The target is a DUF3037 domain-containing protein from Cytophagales, possibly a single domain of it.

Target sequence: MASPFFVRIDYGQGFLVVVLGCMATGEVRWQRRFPAVLWEMLPPEDTADLLADAFFLEHPHMANDALFRARFSADLQLALESYPAQAY

Starting nanobody (VHH), numbered sequentially along the chain: QVQLVESGGGLVQPGGSLRLSCAASGFTLINFYMYWVRQAPGKGPEWLSHMQVLTGETKYTDSVKGRFTISRDNAKNTLYLQMNSLKPDDTAVYYCVALDLIRTEFEYWGQGTQVTVSS

Structure prediction before any mutation:
Amino acid sequence: MASPFFVRIDYGQGFLVVVLGCMATGEVRWQRRFPAVLWEMLPPEDTADLLADAFFLEHPHMANDALFRARFSADLQLALESYPAQAY
Amino acid sequence: QVQLVESGGGLVQPGGSLRLSCAASGFTLINFYMYWVRQAPGKGPEWLSHMQVLTGETKYTDSVKGRFTISRDNAKNTLYLQMNSLKPDDTAVYYCVALDLIRTEFEYWGQGTQVTVSS
Repeated sequence: MASPFFVRIDYGQGFLVVVLGCMATGEVRWQRRFPAVLWEMLPPEDTADLLADAFFLEHPHMANDALFRARFSADLQLALESYPAQAY
Repeated sequence: QVQLVESGGGLVQPGGSLRLSCAASGFTLINFYMYWVRQAPGKGPEWLSHMQVLTGETKYTDSVKGRFTISRDNAKNTLYLQMNSLKPDDTAVYYCVALDLIRTEFEYWGQGTQVTVSS
């Protein structure tokens, strides 16, 4: 997990699909679906923190890596801000 | 069977206080993202507060910050919302919501408890 990573968030069918992958290989390292209500009710910063909390619950050994945690949350927030609120 | 049951709502005068409880059964709160949502008449749902699982840090929407306090008692498997300095604008149905942080597509809602702030 010290290697460069990418974050992608896709929205569809009432869910956010959050992907963390290896930048160098494209390998998906973690993928989860979250109810879209998180997107609709929370500011992107707060949604990003929640998504990151879900990751760190599964990967507690990484929770103390403050640099990774800050980058991951920021990348999640940016990905969320790239998808405006669903209107249709 | 997973269930959330809210209680503690009622009629209260402006400036009063209420404590809402959310009793969970069928799962242990510690592995869930827990938050409070309210829905006032004629409005969409409004997120109020949550507790971050990993840090225990609490967050609040601006309209309730300083007046409401979220907490949980893991031994009683219960989430709380202490509401102080209540205003008529706080009148709403209040819901407790639990998101499974491991099987993240599952979320659970209580049936809601009515809070009415009126003279």

All structures and binding effects described here are predicted by computation, and none has been measured.

## Step 1: Position 35 and three CDR3 residues

The binder's Tyr35 goes to Met, Thr104 to Met, Glu105 to Tyr and Glu107 to Val. Tyr35 rests on target Met41 and Glu107 on target Pro35. Thr104 and Glu105 hydrogen-bond to the backbone of target Arg33, and Glu105 also forms a salt bridge with its side chain.

The variant is a poorer predicted binder, so the starting design remains the parent, the design on which the next mutations are made. No reliable pose emerges, but losing the Thr104 hydroxyl and Glu105 charge may loosen the hold on Arg33.

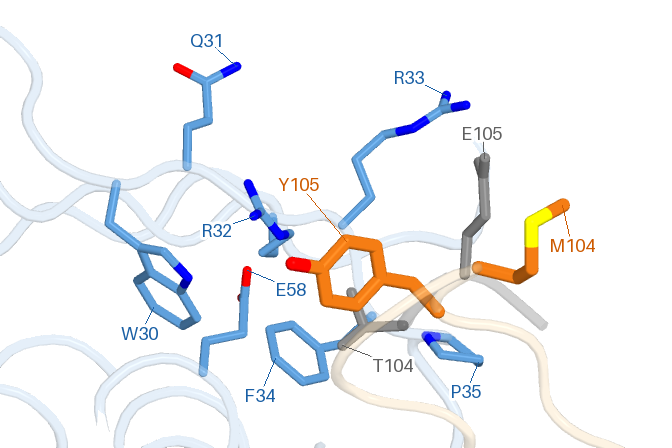
Thr104 to Met and Glu105 to Tyr, overlaid on the parent's pose near target Arg33 and Phe34, with old side chains gray, new ones orange and target residues blue. Throughout, dashed lines are the polar contacts of just the one model drawn; a bond that most other predictions lack is treated as absent in the text.

## Step 2: Positions 54 and 59

In CDR2, Leu54 goes to Arg and Lys59 to Tyr. Leu54 only grazes target Asp53 and Leu57, while Lys59 forms salt bridges with target Asp46 and Asp49.

The predicted effect is negative. The variant's placement is uncertain, though a plausible cost is that neutral tyrosine cannot balance two acidic side chains.

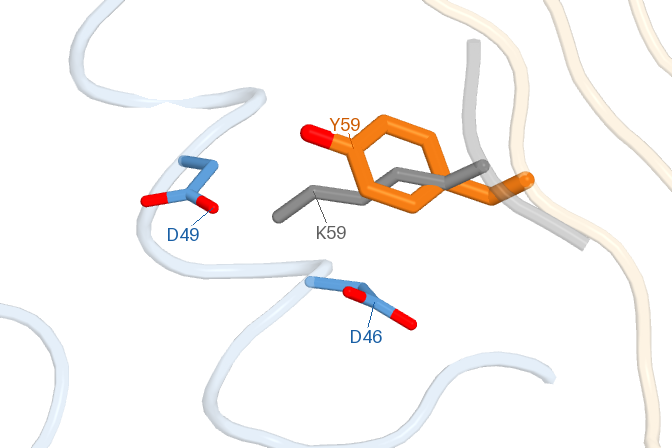
Lys59 to Tyr beside target Asp46 and Asp49.

## Step 3: Mutations in all three loops

This step takes Asn31 to Ser, Leu54 to Ile, Glu105 to Arg and Glu107 to Arg. The first two residues brush target Leu57, Glu105 pairs with target Arg33, and Glu107 lies against target Pro35.

The result is a far poorer predicted binder with no dependable pose. Arginine at 105 would face another arginine, probably turning attraction into repulsion.

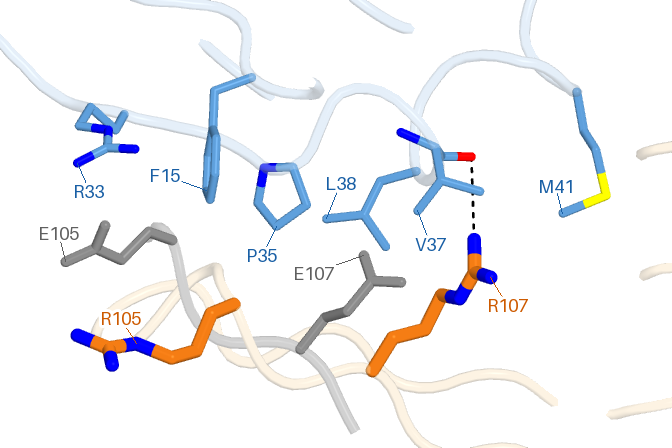
Glu105 to Arg and Glu107 to Arg, with target Phe15, Arg33 and Pro35.

## Step 4: Positions 101 and 104

Leu101, which contacts target Ala54 and Leu57, goes to Phe. Thr104, which touches target Phe34 and bonds to the Arg33 backbone, goes to Val.

The predicted effect is strongly negative, and the new contacts cannot be assigned. Valine resembles threonine in shape but lacks its hydrogen-bonding hydroxyl, and phenylalanine may be too bulky against the target helix.

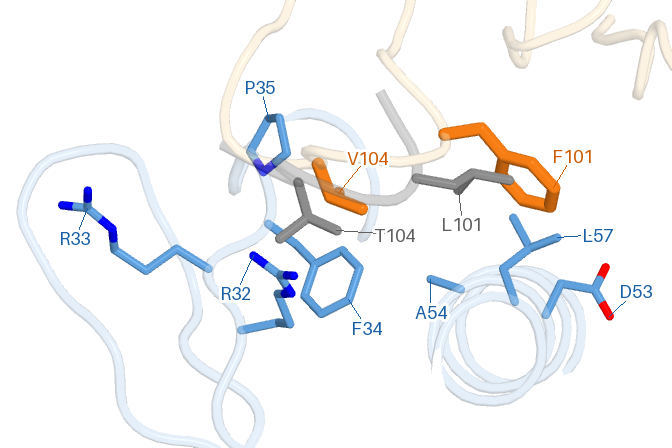
Thr104 to Val and Leu101 to Phe, with target Arg33, Phe34, Ala54 and Leu57.

## Step 5: Two aspartates

Tyr35 goes to Asp and Glu105 to Asp. In the parent, Tyr35 meets target Met41, and Glu105 lies along target Phe15 and Arg33.

This variant is a much poorer predicted binder, without a trustworthy pose. Burying a charge beside methionine is likely costly, and the shorter acid at 105 may reach Arg33 less well.

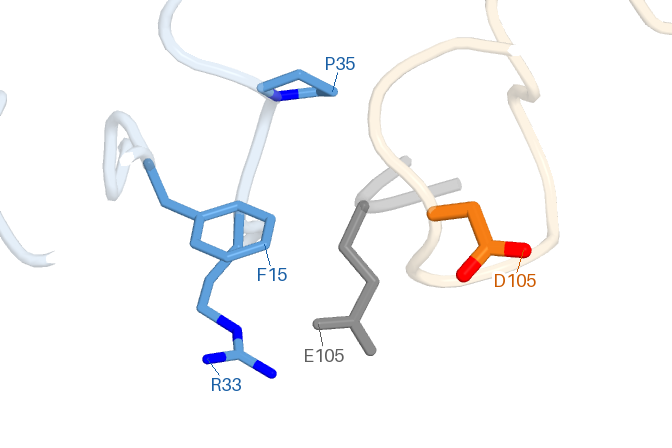
Glu105 to Asp, overlaid on the parent's pose near target Phe15, Arg33 and Pro35.

## Step 6: Positions 101 and 107

Leu101 to Phe is now paired with Glu107 to Asp. The leucine sits against target Ala54 and Leu57, the glutamate against target Pro35.

A large negative effect is predicted, and the binding geometry is unresolved. Phe101 is shared with step 4, which casts suspicion on the ring, but aspartate also offers proline less hydrocarbon surface.

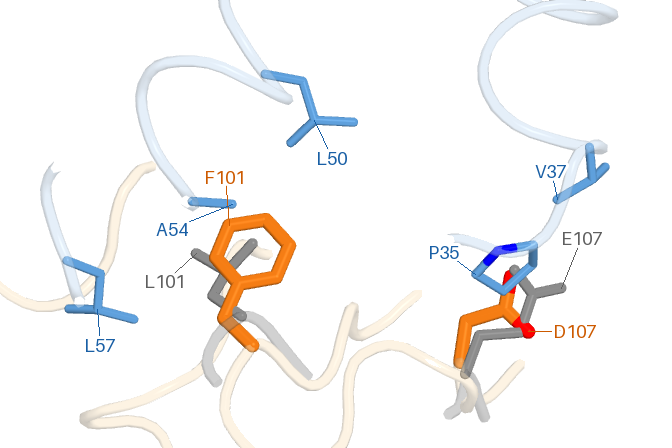
Leu101 to Phe and Glu107 to Asp, with target Pro35, Ala54 and Leu57.

## Step 7: Two leucines in CDR1

Asn31 goes to Leu and Tyr33 to Leu. Asn31 scarcely reaches target Leu57, whereas Tyr33 presses against target Leu50.

The pair makes a poorer predicted binder. With no firm pose, the reason is tentative: leucine may not replace the reach and broad face of the tyrosine ring.

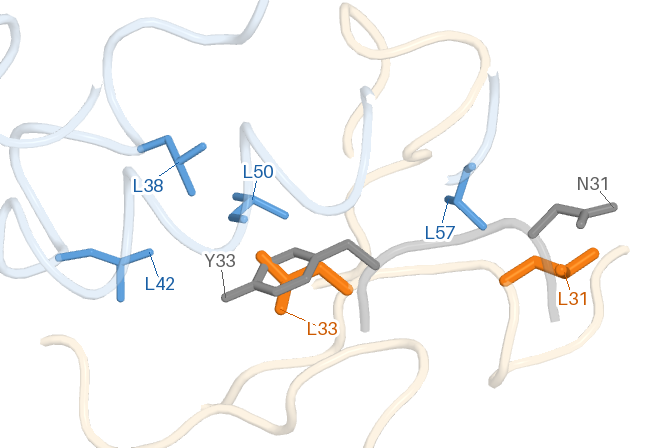
Tyr33 to Leu and Asn31 to Leu, with target Leu50 and Leu57.

## Step 8: Positions 52 and 107

Gln52 goes to Lys and Glu107 to Leu. Gln52 makes only glancing contact with target Asp49 and Asp53, and Glu107 leans on target Pro35.

The predicted effect is positive, and this variant becomes the parent. Lys52 forms salt bridges with both aspartates, while Leu107 keeps the proline contact without placing a charge there. Either could explain the gain. Elsewhere, binder Lys59 loses its bridge to target Asp49, and binder Glu57 comes close to that like charge.

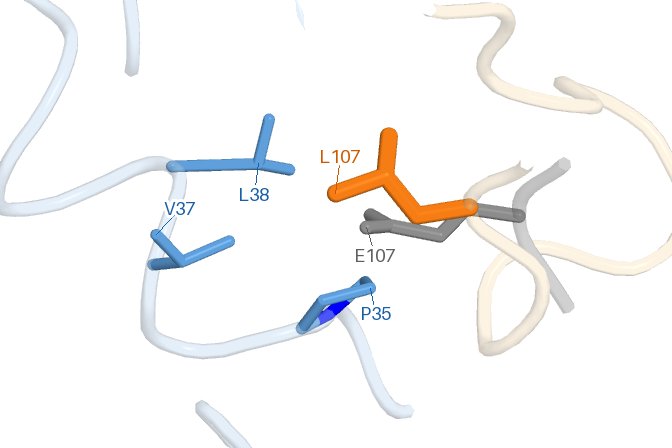
Glu107 to Leu beside target Pro35, Val37 and Leu38.

## Step 9: Positions 33 and 101

Tyr33 goes to Leu and Leu101 to Ile. In this parent, Tyr33 contacts target Leu50 and hydrogen-bonds to target Asp53, while Leu101 only skims the same helix.

The variant is a poorer predicted binder. Ile101 reaches target Leu57 and Leu33 retains Leu50, but the bond to Asp53 is gone. Together with step 7, this suggests that position 33 needs more than a hydrophobic side chain.

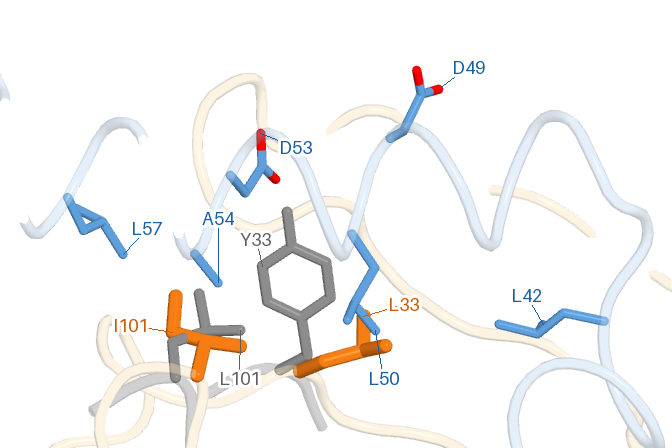
Tyr33 to Leu and Leu101 to Ile, with target Leu50, Asp53 and Leu57.

## Step 10: Position 33 and three CDR3 residues

The mutations are Tyr33 to Lys, Leu101 to His, Thr104 to Leu and Leu107 to Met. Tyr33 engages target Leu50 and Asp53, with Leu101 loosely alongside. Thr104 bonds to the backbone of target Arg33, and Leu107 covers target Pro35.

The predicted effect is strongly negative, and no convincing pose is found. Removing the tyrosine ring and threonine hydroxyl together may weaken two separate anchors.

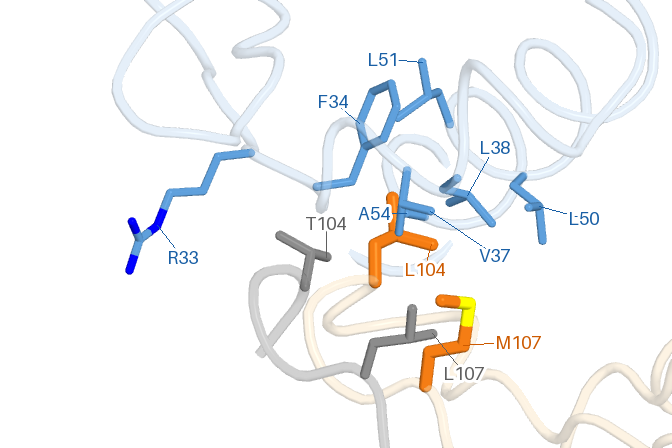
Thr104 to Leu and Leu107 to Met, with target Arg33, Phe34, Val37 and Leu38.

## Step 11: Four conservative mutations

Tyr35 goes to Phe, Lys59 to Arg, Leu101 to Ile and Leu107 to Ile. Beforehand, Tyr35 touches target Leu42, Lys59 pairs with target Asp46, Leu101 grazes the target helix, and Leu107 meets target Pro35.

This is a better predicted binder, and all four mutations carry forward. Phe35 nestles among target Leu38, Leu42 and Leu50, and Arg59 bridges target Asp46 and Asp49. Ile101 contacts target Leu57, while Ile107 stays on Pro35. A ring without a hydroxyl plausibly suits the leucine cluster, and arginine's broad charged group can span two acids.

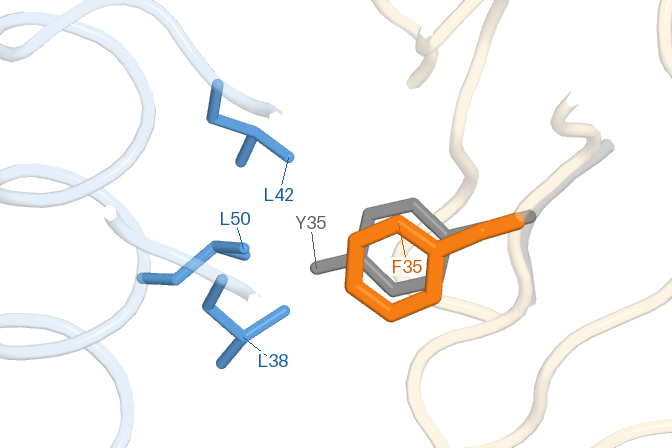
Tyr35 to Phe among target Leu38, Leu42 and Leu50.

## Step 12: Positions 35 and 107

Phe35 goes back to Tyr and Ile107 back to Leu. The phenylalanine contacts target Leu38, Leu42 and Leu50, and the isoleucine target Pro35.

The predicted effect is negative. Leu107 adds target Leu38, but Tyr35 misses Leu50, as do binder His50 and Lys52. Because Arg59 and Ile101 remain, at least one of Phe35 and Ile107 matters, and the contacts hint at Phe35.

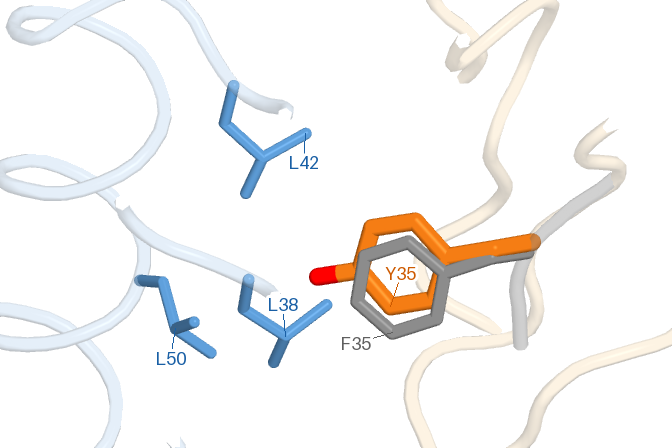
Phe35 to Tyr among target Leu38, Leu42 and Leu50.

## Step 13: Arginine and threonine in CDR2

Lys52 goes to Arg and Arg59 to Thr. Lys52 has salt bridges to target Asp49 and Asp53, and Arg59 to target Asp46 and Asp49.

A poorer predicted binder results. Arg52 pairs only with Asp53, and Thr59 hardly reaches Asp46. Leaving two of the three aspartates without these charged partners is the likely cost.

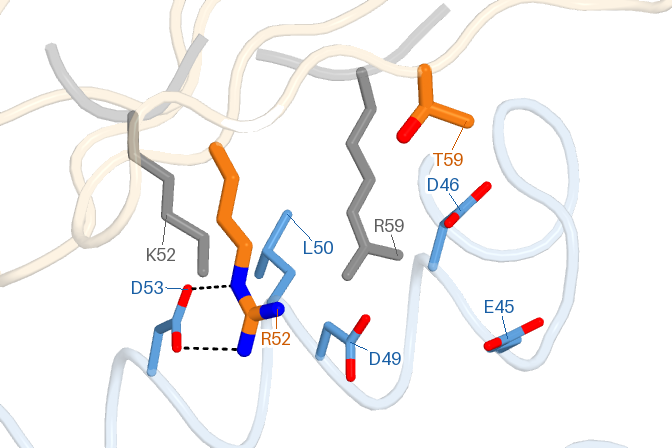
Lys52 to Arg and Arg59 to Thr, facing target Asp46, Asp49 and Asp53.

## Step 14: Positions 99 and 101

Leu99, which lies against target Pro35 and Leu38, goes to His. Ile101, which touches target Leu57, returns to Leu.

The predicted effect is positive, making this the new parent. His99 keeps both contacts and adds target Phe34. Leu101 settles on target Leu50 and Ala54, while binder Ile102 and Asn31 take up Leu57. The flat histidine ring may fit well beside Phe34, although the repacking along the helix could matter as much.

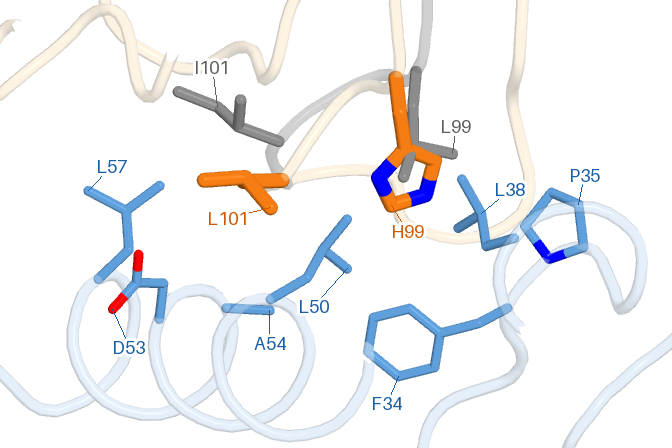
Leu99 to His and Ile101 to Leu, with target Phe34, Pro35, Leu38, Leu50 and Ala54.

## Step 15: Position 59 and three CDR3 residues

Arg59 goes to Tyr, His99 to Tyr, Ile102 to Leu and Ile107 to Lys. Arg59 currently pairs with target Asp46, and Ile102 touches target Leu57. His99 and Ile107 share target Pro35 and Leu38, with His99 also on Phe34.

The variant is a far poorer predicted binder. Tyr59 hydrogen-bonds to target Asp49, Tyr99 trades Phe34 for target Leu50, and Leu102 keeps Leu57. Lys107 finds no stable contact. The lost salt bridge and a charge facing a nonpolar patch probably both contribute.

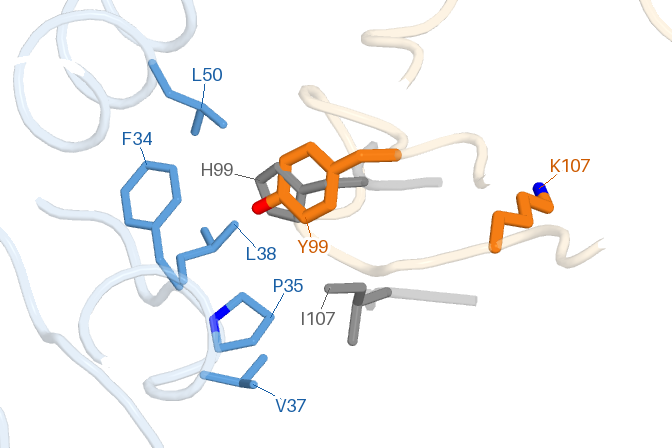
His99 to Tyr and Ile107 to Lys, with target Phe34, Pro35, Leu38 and Leu50.

## Step 16: Positions 59 and 107

Arg59 goes to Asn and Ile107 to Lys. The arginine is paired with target Asp46, and the isoleucine covers target Pro35 and Leu38.

The predicted effect is strongly negative, and the variant cannot be placed reliably. Mutating these two positions is thus enough for a large predicted loss with His99 and Ile102 intact, which supports the reading of step 15.

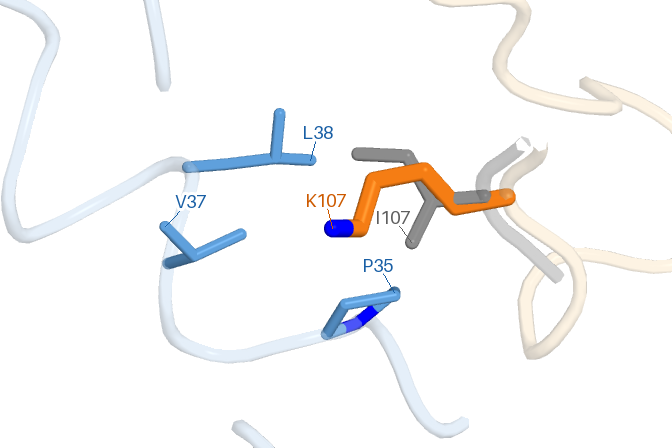
Ile107 to Lys beside target Pro35, Val37 and Leu38.

## Step 17: Two small polar residues

Tyr33 goes to Asn and Ile107 to Thr. Tyr33 holds target Leu50 and Asp53, while Ile107 spans target Pro35 and Leu38.

This gives a poorer predicted binder. Asn33 only brushes Leu50 and makes no bond to Asp53, and Thr107 keeps Pro35 alone. Both side chains seem too small or too polar to cover the same surface.

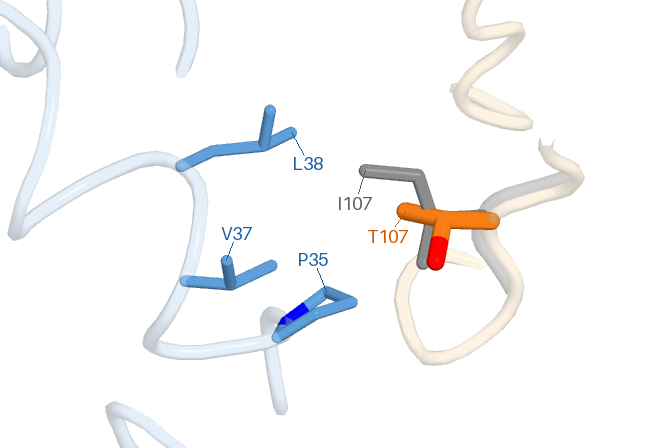
Ile107 to Thr beside target Pro35, Val37 and Leu38.

## Step 18: Alanine and asparagine in CDR2

Lys52 goes to Ala and Arg59 to Asn. Between them, the old residues form salt bridges with target Asp46, Asp49 and Asp53.

The predicted effect is large and negative. Asn59 hydrogen-bonds to Asp46, but Ala52 is almost out of reach of Asp53, and binder Tyr33 loses its bond to that residue. Step 13 keeps one positive charge here and loses less, which suggests that charge pairing is what this patch rewards.

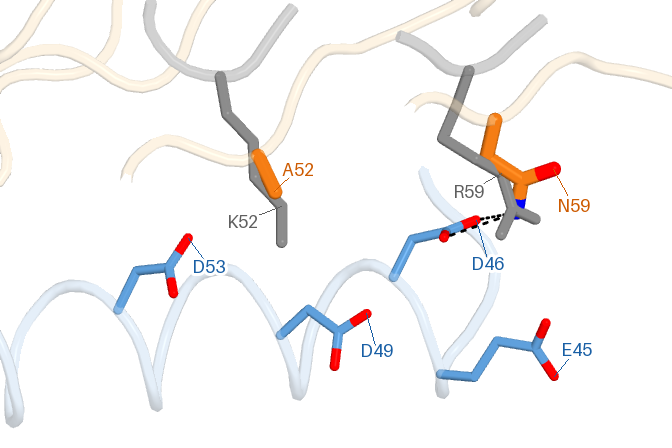
Lys52 to Ala and Arg59 to Asn, facing target Asp46, Asp49 and Asp53.

## The resulting design

The best design is the parent from step 14, a far better predicted binder than the start. It carries Tyr35 to Phe, Gln52 to Lys, Lys59 to Arg, Leu99 to His and Glu107 to Ile.

Final sequence: QVQLVESGGGLVQPGGSLRLSCAASGFTLINFYMFWVRQAPGKGPEWLSHMKVLTGETRYTDSVKGRFTISRDNAKNTLYLQMNSLKPDDTAVYYCVAHDLIRTEFIYWGQGTQVTVSS

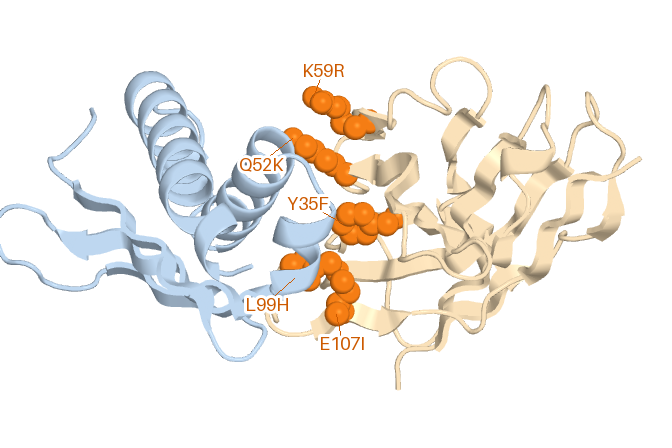
The whole final complex, with the target pale blue, the binder pale orange and side chains that differ from the start as orange spheres.

## What this target wants

Every step combines mutations, so preferences at single positions are inferences. The predictions favor positive charges at binder positions 52 and 59, here Lys and Arg, opposite target Asp46, Asp49 and Asp53. Beside them they favor Tyr33, which both covers target Leu50 and hydrogen-bonds to Asp53.

On the target's nonpolar surface, they favor close-fitting rings and aliphatic side chains. Binder Phe35 meets target Leu38, Met41 and Leu42, binder His99 and Ile107 cover the region around target Pro35, and binder Leu101 and Ile102 lie along target Leu50, Ala54 and Leu57. They also favor keeping Thr104 and Glu105, which hydrogen-bond to the target strand at Arg33.

The changes to avoid, judging by the poorer predicted binders, are neutralizing position 59 alone or with 52, replacing Tyr33, Thr104 or Glu105, and placing Asp at 35, a ring at 101, or Lys, Arg, Asp or Thr at 107.